# Substitutions in a minibinder against a C2 domain protein

A protein surface built largely from β-strands poses two chemical problems at once. Exposed backbone amides and carbonyls need hydrogen-bond partners when water is displaced, and the side chains between them, some oily and some charged, need compatible neighbours. The target here, a C2 domain-containing protein from Lophotrochozoa, presented such a surface to a 65-residue minibinder. All structures and binding outcomes below came from computation, and none was measured.

Target sequence: MNRTLYMQVLDYDRFSRDDPIGEICLPLNDLDLTTGQTMWRALQPCKGHMGKLGEALISLCYQPTVGRITVVIMKCRDLKSKDINGYSDPYVKIWLMHDGKKVEKKKTATKERDLNPVFNESFVFNVPYERVRQTSLIISVMDYDRLGRNELIGQVVLGSKSGPMEVKHWNEMFAKSRQPVAQWHLLKDFR

Starting binder: EIDIFLQISPADPPDGSDALNVSIRMRRNGKEKDVFKATLEDFSQVDIGDGQKLDVFLIDTKYLQ

Backbone model:
């Protein structure tokens, strides 16, 4: 199995709830998984990008009768600057994924020099009920750079196989079908 | 100091999928708590560039409460 488990521990109440305590990176291709493995791992220092990249307020609504997910990118706050001048030109890129494969991409307008951008842009994806369980959204907050490559500020993955807060939002979308459900998400960078 | 205890074993799911049971416990200042039991399907797959993908799980210390 050529996969790597990555786990990061976040301190919920420490200073701003976005201070990572540590991480564990465990490649699976070197493990004998047929007999089970038991191990203790001490947390290692994070690379310094997790938990301090900012937050995004995202609304989800699922309309099961027509097989439609409506995503609203409402706003971001406290985005980490990638620029030496302390500013970013953020936009949000959304990939609809099915079975781990990219299906459809949408993006917001770019805001200039704004670390707390307000977008309020709505996007509609057609996701039939029979596919929704294997569907996810990769929502990436990007820094536009007209002189170079756009850089990732941070991202969140929404779907049934995401982290606890992302899964909570995803499941609440189904529980409150036809009603928009908004939630703040911490942005992450796993590189 | 926080230590993570991992138990990884094959799952026996009814659908025959390649599932792993992952049991995670945390120990903070001598207090140990079970965080949760999960399958590998509960992890998020993230593309980190250069053709590399990670299976990601974020652990919030509120699970110690």

In the starting model, binder strand 1 paired with target Q37, M39 and R41, while binder strand 5 ran along target T4 to L10. Each variant was built on and compared with the reference, meaning the best design up to that point. Substitutions always refer to the binder.

## I4W, P10N, S44Q and V46S

Binder I4 lay against target I24 and L43 and paired with R41. Binder P10 touched target T34, S44 hydrogen-bonded to the target's S162 backbone, and V46 touched target F190. The variant's predicted affinity decreased, and it was set aside. No reliable pose emerged. Crowding by tryptophan or the loss of nonpolar contacts could have been responsible, but neither was tested alone.

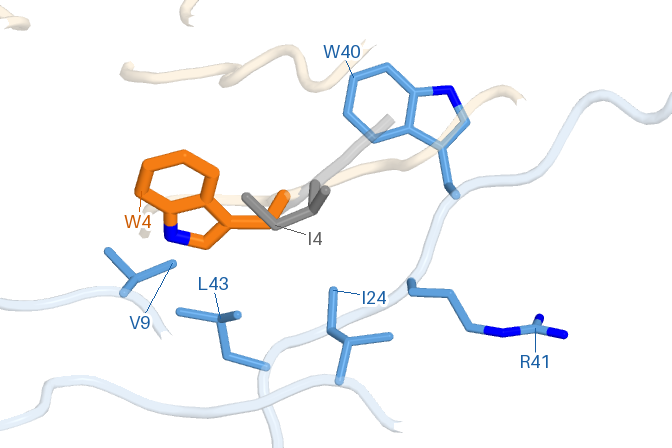
I4W overlaid on the earlier pose near target I24, R41 and L43, with the old side chain gray, the new one orange and target residues blue. Each close-up shows one of several predicted models, with close polar atoms joined by dashes; the text counts only contacts that most of the models share.

## D3E, L40N, L58M and Y63F

Binder D3, L40 and L58 touched target W40, R3 and Q8, respectively, while Y63 had no stable contact. This variant seemed, in the model, to bind about as strongly as the reference, which was kept. Binder M58 reached further, to target G163, P164 and K188, but N40 only grazed target R3. Gains and losses may have cancelled.

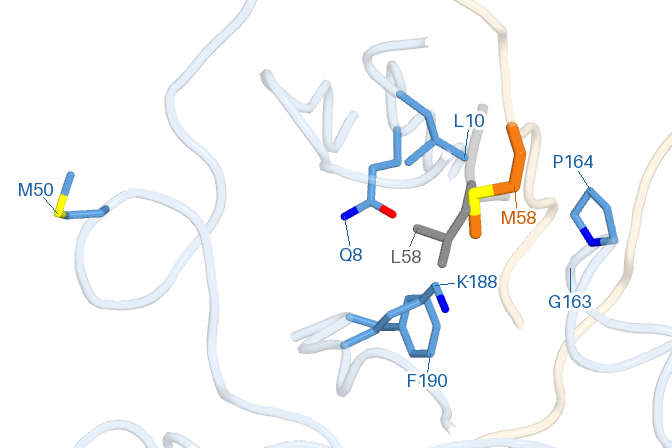
L58M beside target Q8, G163, P164 and K188.

## D3P and D55Y

Binder D3 rested on target W40, and D55 formed a salt bridge with target R3 while pairing with T4 and Y6. Together the substitutions had no clear effect on predicted binding and were not retained. Proline still met target W40. Tyrosine lay against target R3 and preserved the backbone pairing. The salt bridge appeared dispensable, although a new one between binder D50 and target K102 may have compensated.

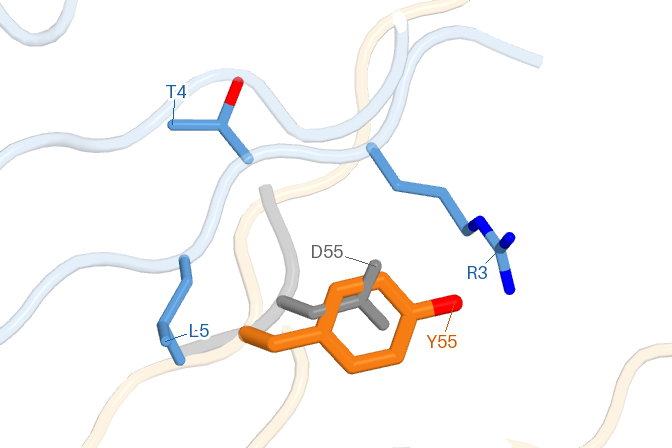
D55Y near target R3, T4 and L5, with the old binder overlaid on the new pose.

## R27K, D42S, D60S and Q65L

Binder R27 touched target W40 and D60 touched target Y12, whereas D42 and Q65 had no lasting partners. Predicted affinity was maintained, so the reference stood. In a shifted pose, lysine kept the contact with target W40, as another long cationic side chain might. Binder S60 only brushed target Q8 and L10, and L65 brushed target D11.

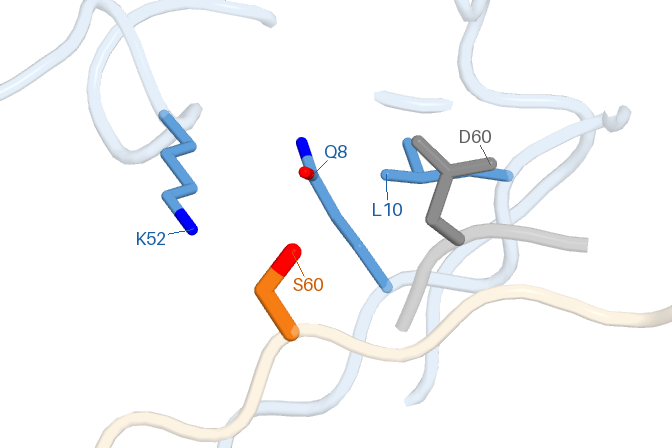
D60S near target Q8 and L10, with the old binder overlaid on the new pose.

## L40F

Binder L40, on strand 3, lay against target R3. The phenylalanine variant was predicted to bind about as well as the reference and was not adopted. The pose moved, but the ring met the same arginine. Since asparagine had also been tolerated, this position probably contributed little.

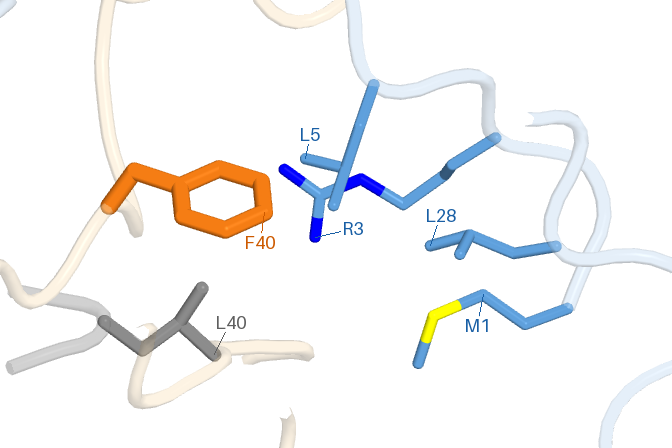
L40F beside target M1, R3, L5 and L28.

## R28H and E41Q

Neither binder R28, on strand 2, nor the loop residue E41 had a steady target contact. Replacing both left predicted binding essentially unchanged, and the reference remained. The new side chains also stayed clear of the target, which probably explained the lack of effect.

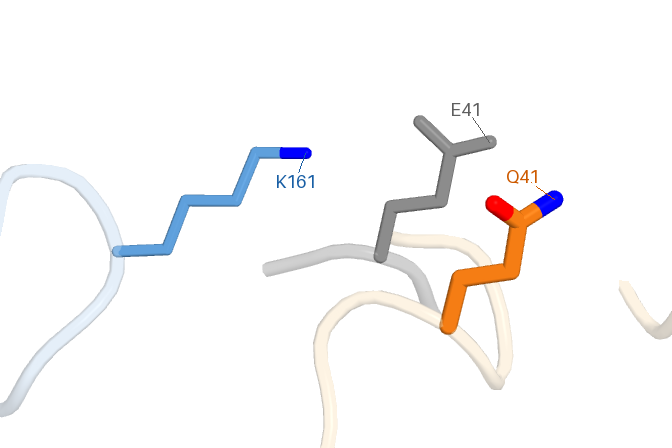
E41Q with target K161.

## F5V

Binder F5, on strand 1, covered target T38 and W40. Computed affinity held steady with valine, which was not carried forward. The smaller side chain lost target T38 but kept W40, suggesting that an aromatic ring was unnecessary here.

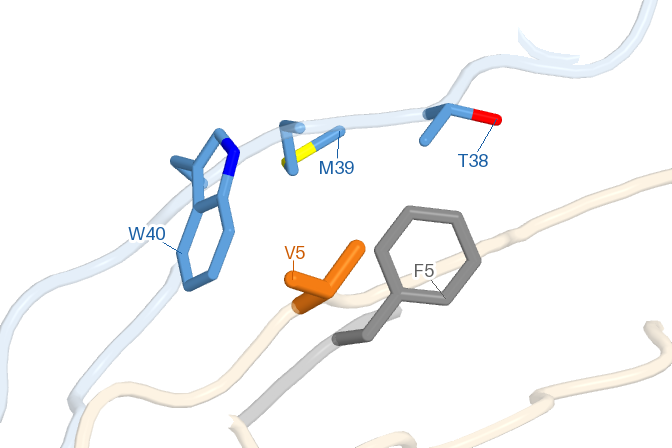
F5V beside target T38, M39 and W40.

## D42Y and L58V

Binder D42 sat in a loop without a stable partner, and L58 touched target Q8. The variant appeared to bind less strongly than the reference in the prediction and was dropped. It gave no trustworthy pose, so contacts could not explain the loss, and either substitution might have caused it.

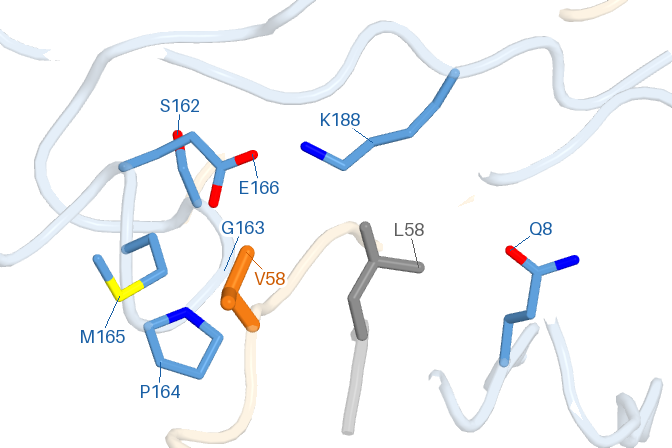
L58V overlaid on the earlier pose near target Q8, G163, P164 and K188.

## Y63K

Binder Y63, in the C-terminal loop, made no persistent target contact. Introducing lysine had no appreciable effect on modelled binding, and the reference was kept. Lysine found no partner either, and a hydrogen bond from binder T61 to the target's Y12 backbone disappeared without evident cost.

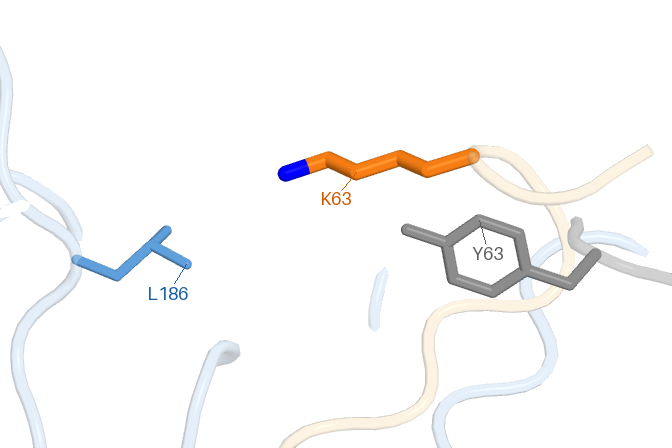
Y63K near target L186, with the old binder overlaid on the new pose.

## V56F and L58I

On binder strand 5, V56 touched target Y6 and L58 touched target Q8. Predicted affinity stayed level, and neither substitution was retained. Phenylalanine spread across target Y6, Q8 and K188, while isoleucine met target L10, yet the broader contact brought no advantage. Isoleucine is β-branched like valine, so branching alone was unlikely to explain the result with D42Y and L58V.

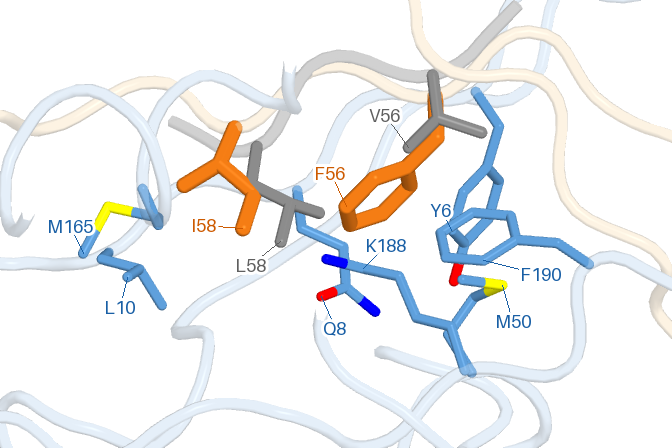
V56F and L58I near target Y6, Q8, L10 and K188.

## K53E

Binder K53, on strand 5, only grazed target T4. The charge-reversed variant was expected to bind about as strongly as the reference, which stayed in place. Glutamate made no steady contact, so charge here seemed unimportant in this pose.

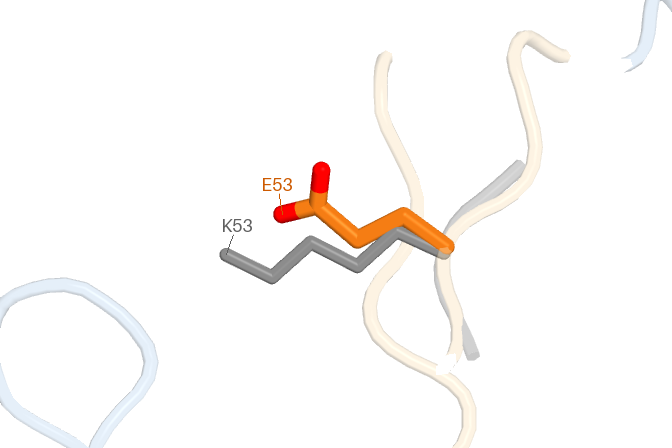
K53E with the old binder overlaid on the new pose and no target residue close enough to draw.

## L6V

Binder L6 lay against target M7 and M39 and paired with the M39 backbone. Shortening it to valine made little difference to predicted binding, and leucine was kept. Valine lost the packing against target M39 but preserved the M7 contact and the backbone pairing, which apparently sufficed.

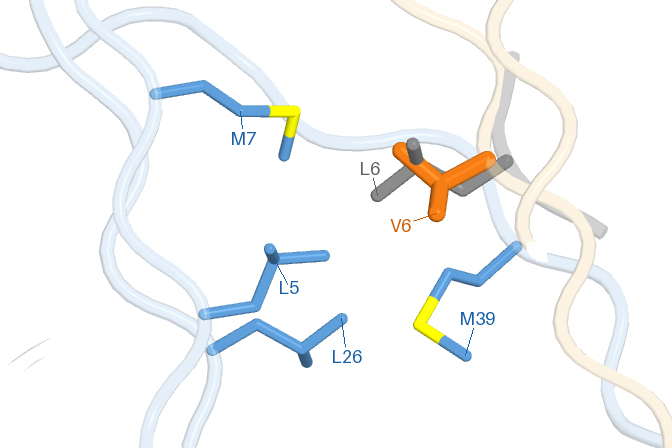
L6V near target M7 and M39, with the old binder overlaid on the new pose.

## F5R and T61S

Binder F5 covered target T38 and W40. Binder T61 paired with target L10 and also hydrogen-bonded to the backbone of L10 and Y12. Predicted affinity increased, and this variant became the reference.

The pose shifted, with binder R5 still against target T38 and W40. Binder S61 kept the pairing with target L10, lost the additional hydrogen bonds and touched target D11. Arginine can lie favourably along a tryptophan ring, but the contacts did not establish that explanation, and neither substitution was isolated.

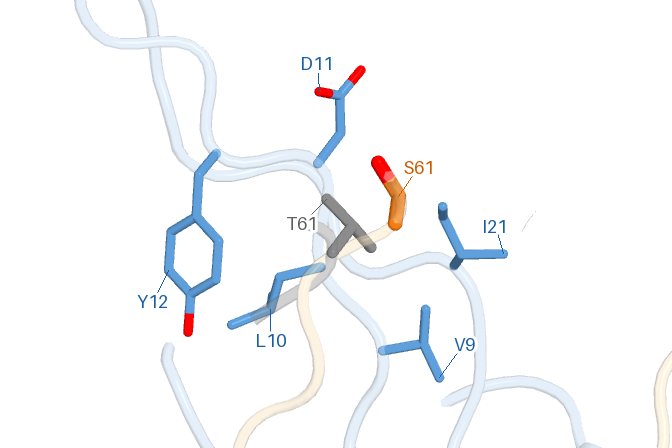
T61S beside target L10, D11 and Y12.

## L54Y and D60Y

Binder L54 touched target T4, Y6 and M50, and D60 touched target Y12. The double tyrosine variant seemed comparable to the reference in predicted binding and was not adopted. In a shifted pose, binder Y60 reached target L10, Y12 and W184, while Y54 lost target M50. Binder L20 and L40 also lost contacts, perhaps offsetting the added aromatic surface.

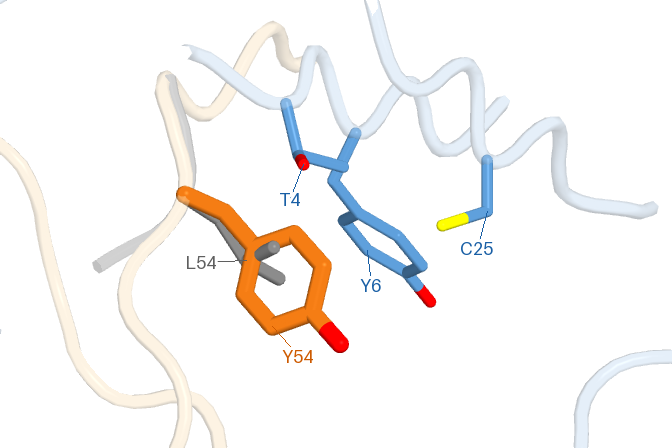
L54Y near target T4 and Y6, with the old binder overlaid on the new pose.

## I59V

Binder I59, on strand 5, paired with target Q8 and L10 and lay against V9. Removing one methyl group improved predicted binding, and the variant became the reference.

The modelled rearrangement was extensive. Binder V59 now paired with target T4, while binder K53 paired with target L10 and G51 with target Y12. This order implied that strand 5 had turned from parallel to antiparallel along the same target strand. The gain plausibly came from that new pairing, although the contacts did not show why so small a change favoured it.

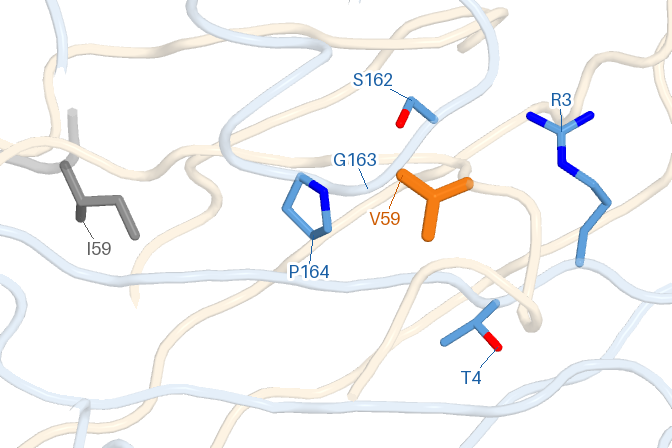
I59V near target T4, G163 and P164, with the old binder overlaid on the new pose.

## I4F, I8L, D42N and Q65N

Binder I4 touched target I24 and I8 touched target L33, with their backbones paired to target R41 and Q37. Binder D42 now skimmed target S160, V167 and N171, while Q65 touched target K188 and hydrogen-bonded to the D189 backbone. The variant's computed affinity rose, making it the new reference.

Both backbone pairings survived. Binder F4 spanned target M7, V9 and I24, and L8 met target L5. Binder N42 settled against target V167 and hydrogen-bonded to N171, while N65 barely reached target K188. Fuller hydrophobic packing and the new amide hydrogen bond were both plausible contributors, but their shares could not be separated.

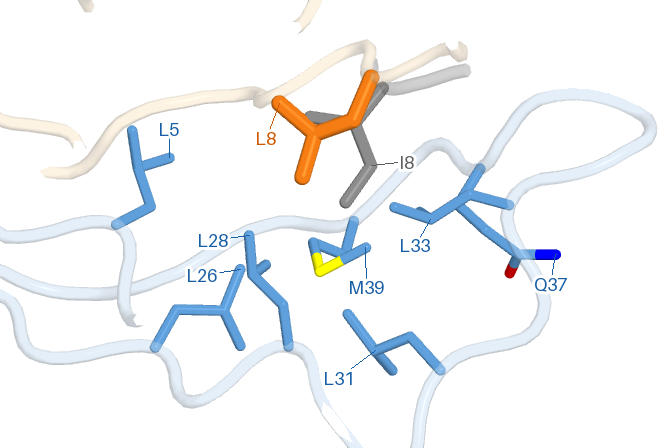
I8L among target L5, L33, Q37 and M39.

## R5T, L6F, F43L and L58T

Binder R5 covered target T38 and W40, and L6 touched target M7 and M39. Binder F43 lay against target K168 and N171, and L58 against target R3. Together the substitutions severely impaired predicted binding, and the reference was kept. No dependable pose was found. Phenylalanine may have crowded the methionines, or the three smaller side chains may have given up too much packing, but no single cause was identified.

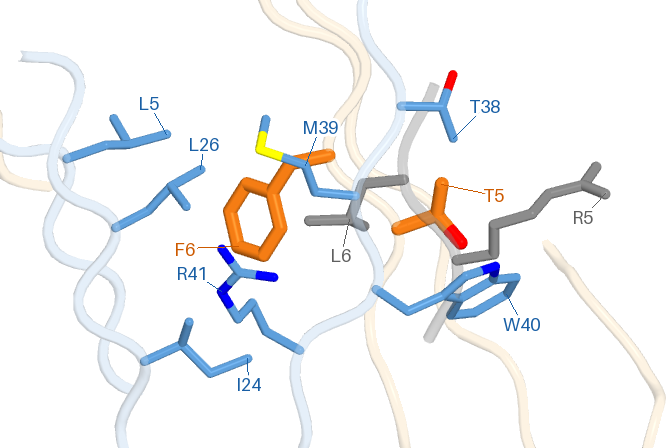
R5T and L6F overlaid on the earlier pose near target T38, M39 and W40.

## The resulting design

The best design carried I4F, F5R, I8L, D42N, I59V, T61S and Q65N. Its predicted binding was far better than that of the start, and its interface was modelled with confidence.

Final binder: EIDFRLQLSPADPPDGSDALNVSIRMRRNGKEKDVFKATLENFSQVDIGDGQKLDVFLVDSKYLN

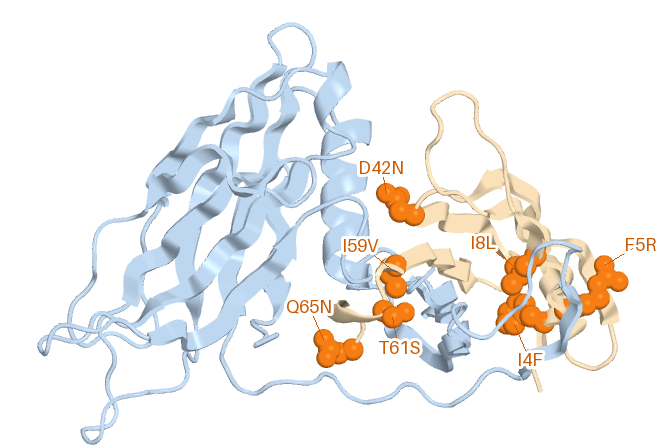
The whole final complex, with the target pale blue, the binder pale orange and side chains that differ from the start as orange spheres.

## What this target wants

The predictions favoured backbone pairing along two target strands. Binder positions 2, 4, 6 and 8 paired with target L43, R41, M39 and Q37. Binder positions 51 to 61 ran antiparallel along target Y12 to N2, an arrangement that appeared with valine at 59, the only isolated substitution to improve predicted binding.

Around that pairing, the models favoured hydrophobic side chains facing target L5, M7, V9, I24 and M39, supplied by binder F4, L6 and L8. Arginine at binder position 5 suited target T38 and W40, and arrived together with serine at 61. Binder N42 and F43 offered an amide and an aromatic ring to the target helix bearing V167, K168 and N171. Salt bridges joined binder D18, E41, K53 and D55 to target R3, R133, D18 and K168, respectively, although their value in this pose was untested.

The predictions gave little reason to add aromatic bulk at binder positions 40, 54, 56 or 60, or to alter residues lacking target contact, though those results came from earlier poses. They argued against the combinations containing tryptophan at 4, phenylalanine at 6, tyrosine at 42, or valine or threonine at 58, without showing that any one of those residues was harmful alone.